# Mutating a minibinder against a LysR family regulator

The starting design is a helical, 78-residue minibinder that sits against a DNA-binding transcriptional regulator of the LysR family.

Target sequence: MKIDLLTLKLFIRVVDEGTISRAAELENIAAAAVSRRLSELEDKLGLVLLNRTNRGVTPTPAGLELLYRGRAILNSVQAVEHQLGDFGKGQRGSVTLAANPTAITQFLAPLLADFSGKYPNIQLHLEEKNSLSITRELAAGKLDIGIFTQIPYQDDIEVAHFRTDTLIVLVPAGHPLAKRDKVSFRETLSYSHITLTAGTQLNYQLINAARAESANVRIDIETSGYDAMCVLINANMGIGILPEGCVDLYRVPDTARVKLDEEWAERKILIGARRIRDLSASARQVFDFLSENNDSIL

Starting binder: SEAIEELIEELEEALDEEKIDKEEFKRRAQNAKTEEEEYVYSVLYEAYDKAAKRGYSEEEIKRTVKSEMLQAIMGLND

Modelled complex:
């Protein structure tokens, strides 16, 4: 066997950090020893894997292949160690989970509270991240489970449907649109909108939707959160488009919800893992719990 | 963020060109300074290449590529 796991780990670290010195520091191994192991690996394979320059280290085409394949191998070793850890440590599992803000706010928090009550010996570590970062970290083996919005050409991971995120139009109770069962986006353009600040997904969606209608949307108020949006709409300061599940969280008795009749109003939220079969016993319990609950009493 | 707003402006300018050069998308992905920039340009390249292989007209290709771009951008700030 020409490749050992320590040398493979060091190779990946060197490519990730860009220098042997930084990789050696992070792995607590002398830089000369790291360099020697990498040279011996290249000799055993008969391939040059790294370009070494004054400015650091970059992979060759063969090095890129080893990087991709090597990460998969180390992820499989980690999966074995996680499974065996359940035997050795008695019952306490540790599970890493990442989710985007929309999924946490609308769906995930009550489910995780329920899970923790039912499985108190499993320690959950939740991080909030955007959907691109979640899919990339799942593929890299940095996360056990991710909950994220479907994106195109996502990395090679396994996914299932989790929830549907539905945008609605929230209006003051006496507003002309309040009488409607549903409206198009164009029909909202006669009115002042309240939305989130520039740079958010919602703000960009509104600007783009108006542009597609060859129109402008009037945004008189921008807020940092849905709570302020809802309160201002309840005070008759304008209308807004936002996720229906977020409206459920706030007491806004002087509003009405109107269905938004646009294809872009519905977004798929997915649950994913790099490979479901490689999840630890504890991680699989979390995955199965979240996958089996669709819209229960949350 | 301001970085994502600048990226969106660059992408819209690229899609307004009469002759879309899909290989420019690939070059920009390879030379990207951020993960977000790399991802979006990679999406544009893949969407263009797939639609062209299906025999879509240039107008159909541009619509497809813009649709995929919008979906990709949604994953950056959600």
């Amino acid at each position: 066997m020409k490749i050992d796991l320590l040398t493979l780990k060091l190779f990946i670290r060197v490519v990730d950090e860009g220098t042997i010195s930084r990789a050696a520091e992070l792995e607590n191994i002398a830089a000369a020893a790291v360099s020697r192991r990498l040279s011996e690996l290249e000799d055993k394979l008969g391939l040059v894997l790294l370009n070494r320059t004054n400015r650091g280290v970059t992979p060759t085409p063969a090095g890129l292949e080893l990087l991709y394949r090597g990460r998969a191998i180390l992820n499989s070793v980690q999966a074995v160690e996680h499974q065996l850890g359940d035997f050795g440590k008695g019952q306490r599992g540790s599970v890493t989970l990442a989710a985007n803000p929309t999924a946490i706010t609308q769906f995930l928090a009550p489910l995780l509270a329920d899970f923790s009550g039912k499985y108190p010996n499993i320690q959950l570590h939740l991080e909030e991240k955007n959907s691109l970062s979640i899919t990339r970290e799942l593929a890299a083996g940095k996360l056990d489970i991710g909950i994220f919005t479907q994106i195109p050409y996502q990395d090679d991971i396994e996914v299932a449907h989790f929830r549907t995120d539905t945008l609605i139009v929230l209006v003051p109770a006496g507003h002309p649109l309040a009488k409607r069962d549903k409206v198009s986006f164009r029909e909202t353009l006669s009115y002042s909108h309240i939305t989130l600040t520039a740079g958010t997904q919602l703000n960009y969606q509104l600007i783009n939707a108006a542009r597609a209608e060859s129109a402008n949307v009037r945004i008189d108020i921008e807020t940092s959160g849905y709570d302020a949006m809802c309160v201002l709409i309840n005070a008759n300061m304008g209308i807004g488009i936002l996720p229906e599940g977020c409206v459920d969280l706030y007491r806004v008795p002087d509003t009405a919800r109107v269905k938004l009749d646009e294809e872009w109003a519905e977004r798929k939220i997915l649950i994913g893992a790099r490979r479901i079969r490689d999840l630890s016993a504890s991680a699989r319990q979390v995955f199965d719990f979240l996958s089996e609950n669709n819209d229960s009493i949350l | 963020s301001e970085a994502i707003e600048e990226l969106i402006e660059e992408l819209e300018e690229a899609l307004d060109e009469e002759k879309i050069d899909k290989e420019e998308f690939k070059r920009r992905a390879q030379n990207a300074k951020t993960e977000e920039e790399e991802y979006v340009y990679s999406v544009l390249y893949e969407a263009y290449d797939k639609a062209a292989k299906r025999g879509y007209s240039e107008e159909e290709i541009k619509r497809t590529v813009k649709s995929e771009m919008l979906q990709a951008i949604m994953g950056l700030n959600d």

Binder helix 1 lies by target Y204 and R211, while helix 3 covers target L132, R136 and I151 to Y153. Helix 4 runs past target Y204 and P152, bringing the binder's tail to target N100 and N130 to L132. Below, positions up to 78 are the binder's, and those from 100 up are the target's.

All structures and outcomes here are computed predictions, not measurements.

## Trial 1: I8F, L76I

I8 rests on target Y204, while L76 touches L132 and hydrogen-bonds to N130 through its backbone. Together, the changes increase predicted affinity and become the baseline.

F8 and I76 keep the same partners, and A72 leaves P152. A better hydrophobic fit is plausible, but the contacts don't explain the gain or single out either mutation.

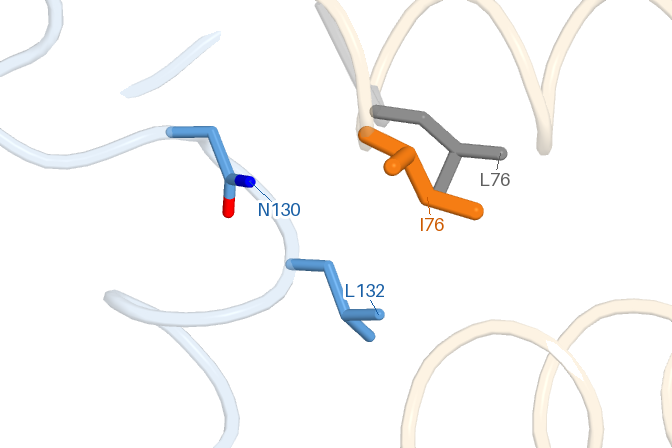
L76I beside target N130 and L132, with the old side chain gray, the new one orange and target residues blue. These views use one predicted model apiece and draw its polar contacts as dashes; only those that persist from model to model count as bonds in the text.

## Trial 2: G75F

G75 hydrogen-bonds, backbone to backbone, with target S131 and L132. The complex bearing G75F is predicted to be far looser than the baseline.

F75 reaches T149 and I151 but loses those bonds, while Q71 leaves P152 and N77 loses its bond to G199. The ring probably pries the backbone away.

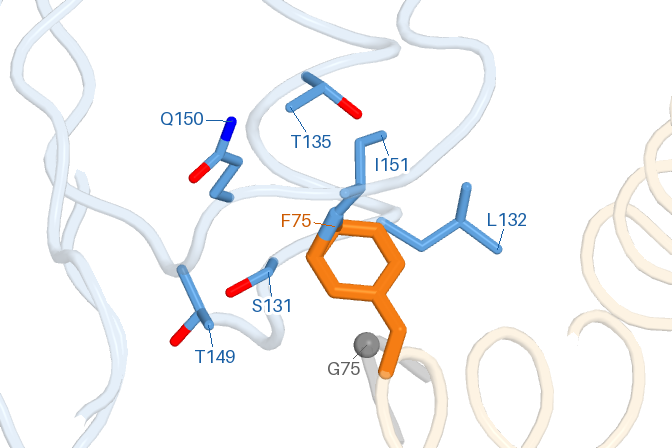
G75F among target S131, L132, T149 and I151.

## Trial 3: E35D

E35 only grazes target L132 and R136. The mutation leaves predicted affinity about the same and is not kept.

D35 makes a backbone hydrogen bond to R136. This peripheral site seems to accept either acid.

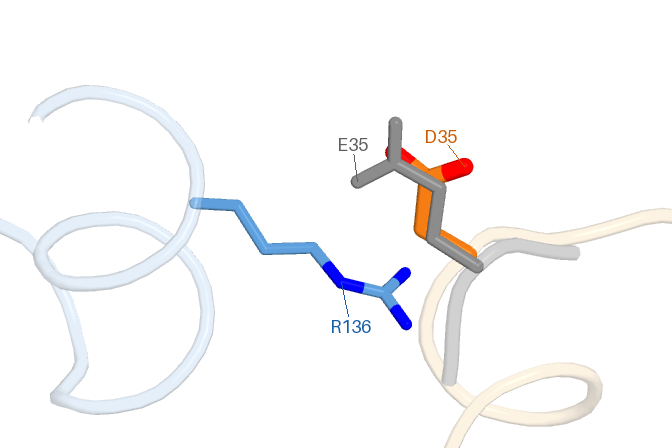
E35D next to target R136.

## Trial 4: Y39S, V43Y

Y39 lies against target L132 and I151 and hydrogen-bonds to the P152 backbone; V43 covers P152 and Y153. The changes sharply decrease predicted affinity.

The variant cannot be placed reliably. Serine may leave a hollow while tyrosine crowds the neighboring site, but their effects cannot be separated.

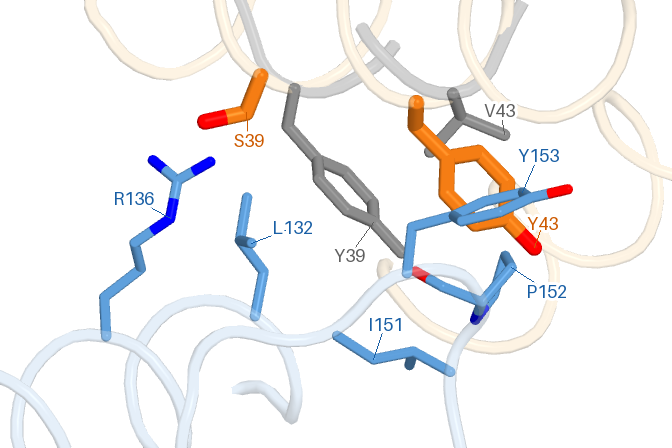
Y39S and V43Y overlaid on the earlier pose, near target L132, I151, P152 and Y153.

## Trial 5: Y39H, E68L, Q71T, D78R

Y39 spans target L132, I151 and P152, E68 skims P152 and Y153, Q71 touches P152, and D78 hydrogen-bonds to N100 and S131. The modelled complex is much looser than the baseline.

No dependable binding arrangement emerges. Shrinking the ring at 39 and reversing the charge at 78 are both suspects.

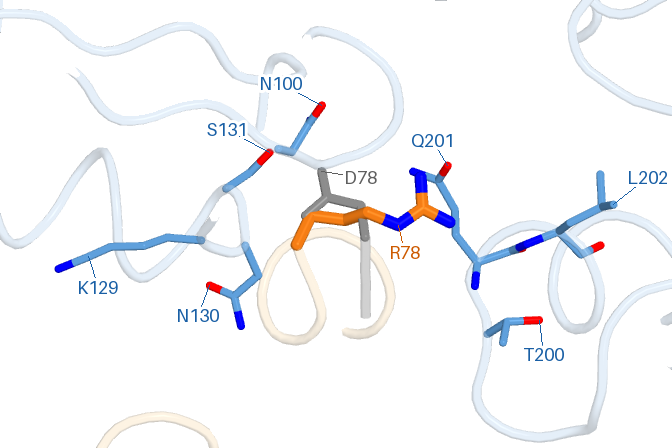
D78R superimposed on the earlier pose, near target N100, K129, N130 and S131.

## Trial 6: E5K, D16K, Y39N, E46R

E5 contacts target Y204, D16 has no stable partner, Y39 covers L132 and I151, and E46 leans on Y153. These mutations severely compromise predicted affinity.

The binder's position becomes uncertain. Lost aromatic packing, the swing toward positive charge, or both could be responsible.

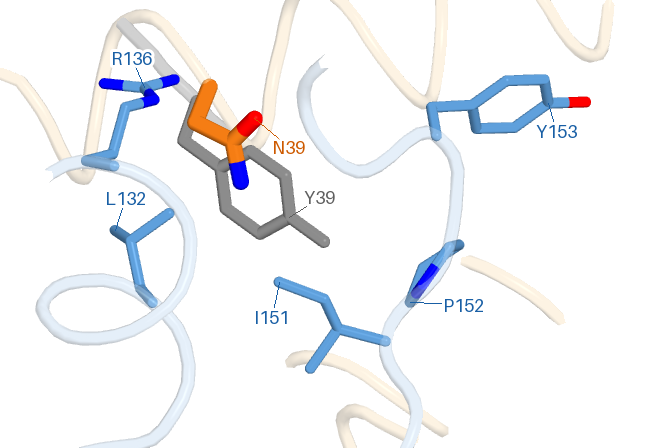
Y39N laid onto the earlier pose, by target L132, R136, I151 and P152.

## Trial 7: A47V, G75P

A47 brushes target Y153, and G75 pairs with the S131 and L132 backbone. The changes greatly decrease expected affinity.

There is no trustworthy pose to inspect. Proline lacks an amide hydrogen and restricts the backbone, so it could disrupt that pairing, though A47V may contribute.

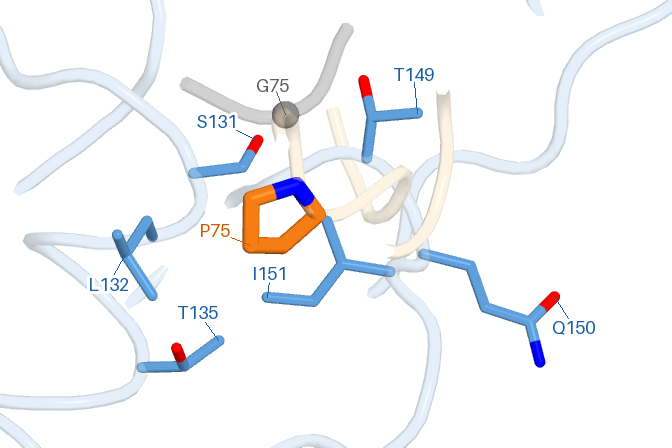
G75P overlaid on the earlier pose, near target S131, L132 and I151.

## Trial 8: A47F, Q71V, M74H, D78T

A47 borders target Y153, Q71 touches P152, M74 lies along Q201 and Q205, and D78 bonds to N100 and S131. The complex is predicted to be far looser than the baseline.

Its geometry is unresolved, so contacts cannot tell us whether added bulk or altered polar groups matter more.

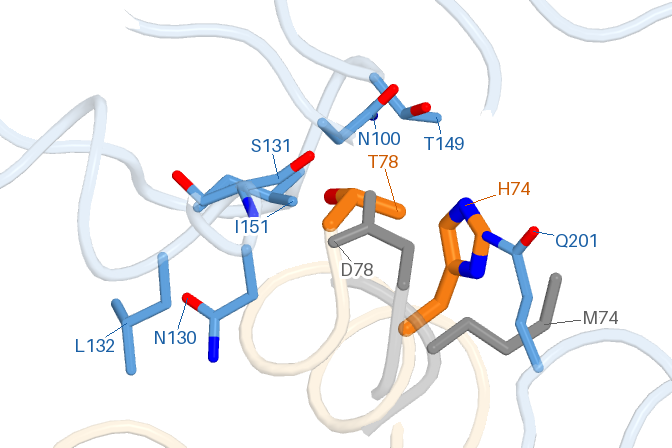
D78T and M74H placed on the earlier pose, near target N100, S131 and Q201.

## Trial 9: D78G

D78 nestles against target N100 and S131, hydrogen-bonding to both. The mutation compromises predicted affinity.

G78 still bonds to both through its backbone, but the packing disappears, as does the N77 bond to G199. The carboxylate probably helps fasten the tail in this polar site, and glycine may also make it floppier.

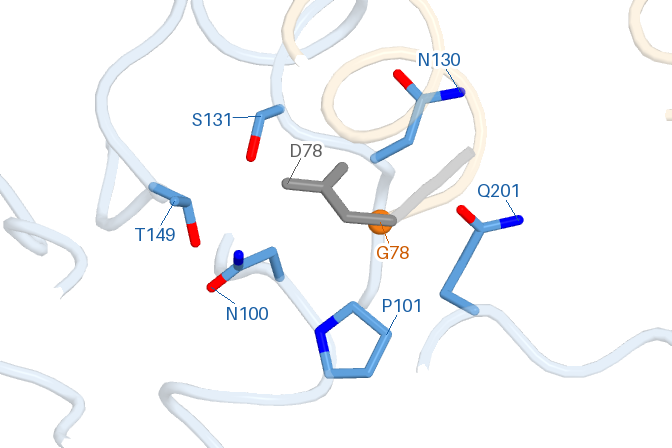
D78G beside target N100, N130 and S131.

## Trial 10: E5R, Y39F, L70M, D78T

E5 touches target Y204 and L70 touches N208, while Y39 hydrogen-bonds to P152 and D78 to N100 and S131. The changes decrease computed affinity by a wide margin.

No convincing placement is found. Removing the Y39 hydroxyl and the D78 side-chain carboxylate could cost hydrogen bonds, but neither effect is isolated here.

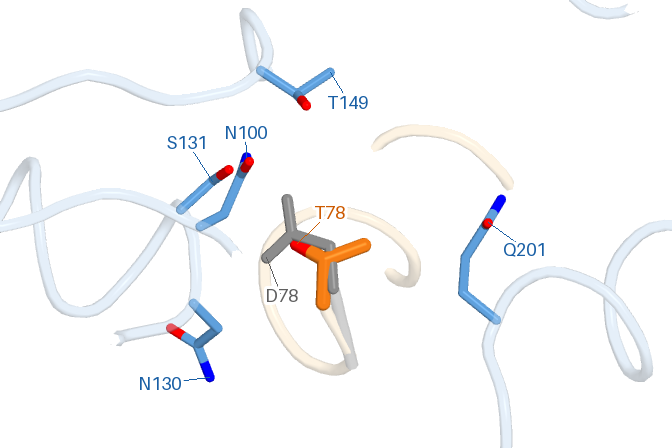
D78T near target N100, S131 and T149.

## Trial 11: E46W, G75S

E46 rests on target Y153, and G75 bonds to the S131 and L132 backbone. The complex is predicted to be about as tight as the baseline, which stays unchanged.

W46 still meets Y153. S75 keeps the backbone bonds and touches I151, although D78 loses N100 and N77 loses its G199 bond. Serine apparently fits where phenylalanine is too large.

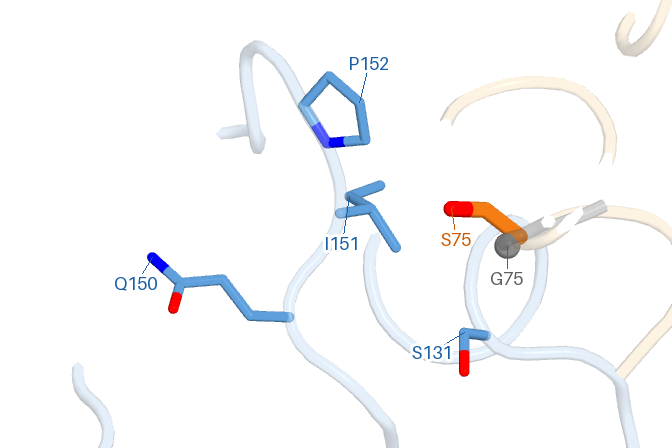
G75S beside target S131, Q150, I151 and P152.

## Trial 12: E12D, V43Q

E12 forms a salt bridge with target R211, and V43 sits on P152 and Y153. The mutations badly compromise predicted affinity.

D12 has no steady partner, though binder E9 takes up the R211 bridge. Q43 retains only P152, Y39 shifts its packing from I151 to P152, and E46 leaves Y153. The shorter acid may lack reach, while polar glutamine may unsettle the helix 3 patch.

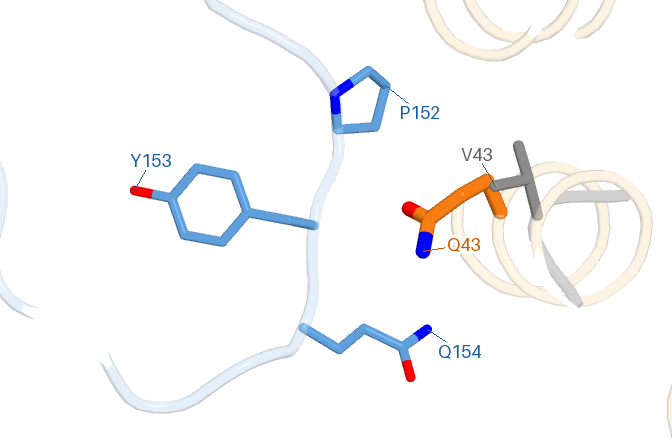
V43Q against target P152, Y153 and Q154.

## Trial 13: N77L

N77 hydrogen-bonds to the target G199 backbone and touches G199 and T200. The change increases predicted affinity and joins the baseline.

L77 gives up the bond and settles against T200, Q201 and Y204. Burying leucine beside the aromatic ring likely outweighs a hydrogen bond that must compete with water.

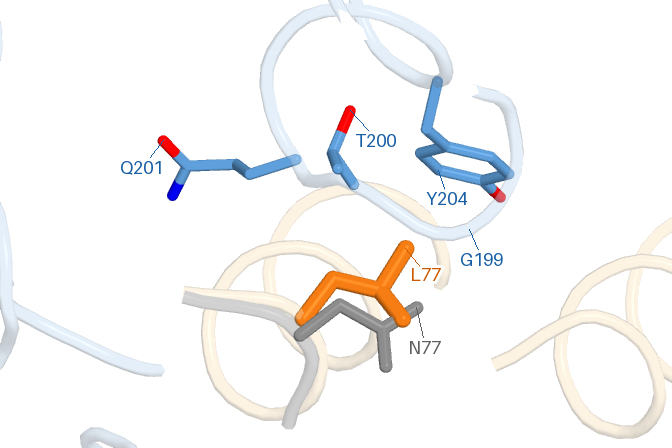
N77L among target G199, T200, Q201 and Y204.

## Trial 14: E35P, Y39N

E35 skims target L132 and R136; Y39 contacts both, plus I151 and the P152 backbone. The complex is expected to be much looser than the baseline.

The binder finds no reliable position. Proline may distort helix 3, and asparagine probably cannot fill the space tyrosine leaves.

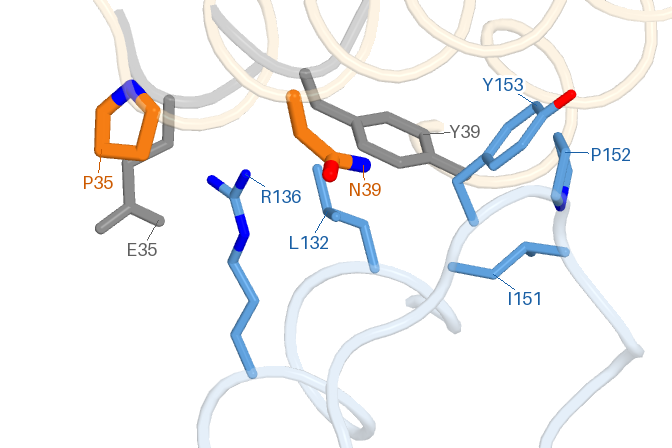
Y39N and E35P overlaid on the earlier pose, near target L132, R136 and I151.

## Trial 15: F8I, I20L, V40A, L70D

F8 and L70 both lie against target Y204 and N208, while I20 and V40 have no lasting target contact. The mutations boost predicted affinity, and all are carried forward.

D70 hydrogen-bonds to Y204 and N208 while staying against the ring, and the restored I8 touches Y204. L20 and A40 remain off the interface. Elsewhere, E5 meets G199, the A47 backbone bonds to Y153, D78 leaves Q201, and K66 approaches the like-charged R211. Aspartate suits hydroxyl and amide donors, making it a plausible contributor, but it is not tested alone.

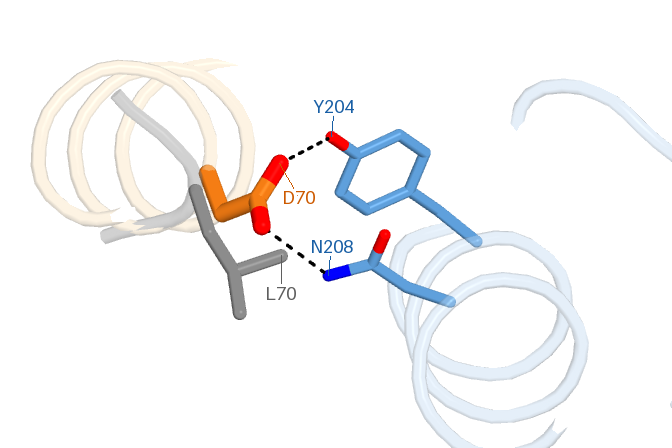
L70D beside target Y204 and N208.

## Trial 16: E5D

E5 rests against target G199. The change does not appreciably alter predicted affinity and is not kept.

D5 barely reaches G199, I8 leaves Y204 and A72 leaves P152, while M74 gains Y204 and D78 gains Q201. These shifts may cancel out.

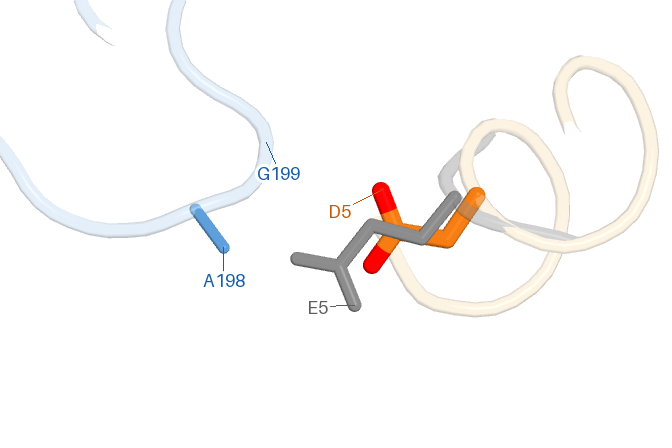
E5D near target A198 and G199.

## Trial 17: A72F, M74H

A72 touches target P152, while M74 lies along Q201 and Q205 and bonds to Q201 through its backbone. The modelled complex is far looser than the baseline.

The new contacts cannot be read with confidence. Phenylalanine may crowd P152, and histidine may be a poor substitute for flexible methionine.

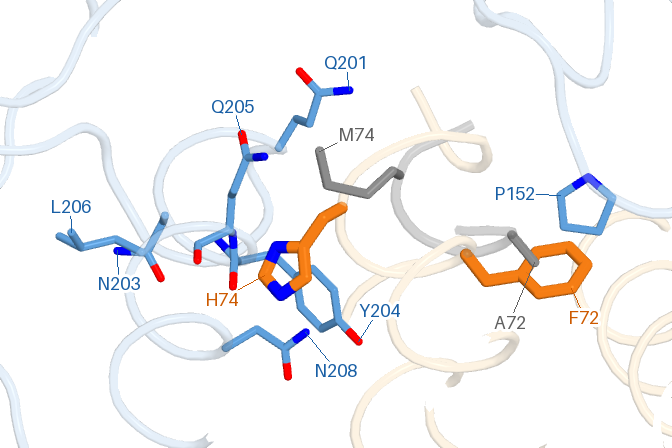
M74H and A72F laid onto the earlier pose, near target P152, Q201 and Q205.

## What this target wants

The best design comes from trial 15. It carries I20L, V40A, L70D, L76I and N77L, has a confidently modelled interface, and is predicted to bind far better than the start.

Final binder: SEAIEELIEELEEALDEEKLDKEEFKRRAQNAKTEEEEYAYSVLYEAYDKAAKRGYSEEEIKRTVKSEMDQAIMGILD

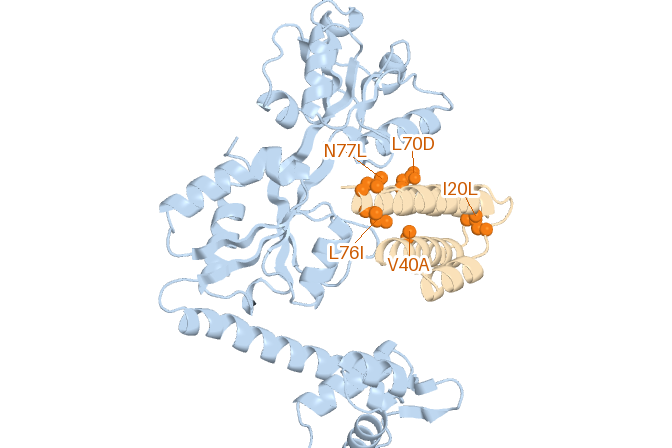
The final complex, with the target pale blue, the binder pale orange and side chains that differ from the start as orange spheres.

The predictions favor a closely seated binder tail. That means a small residue at 75 to preserve backbone pairing with target S131 and L132, an aliphatic residue at 76 against L132, leucine at 77 beside Y204, and aspartate at 78 by N100 and S131. Single mutations support the choices at 75, 77 and 78.

With less certainty, because the evidence comes from combined mutations, they favor aspartate at 70 facing target Y204 and N208, methionine at 74 along Q201 and Q205, and glutamate at 12 reaching R211. On helix 3, they favor tyrosine at 39 over target L132 and I151, and compact, nonpolar valine at 43 against P152 and Y153.

Binder positions 5 and 35 accept either acid. The changes to avoid are a bulky ring or probably proline at 75, removal of the aspartate at 78, and replacement of Y39, since every combination lacking that tyrosine is predicted to bind far more weakly.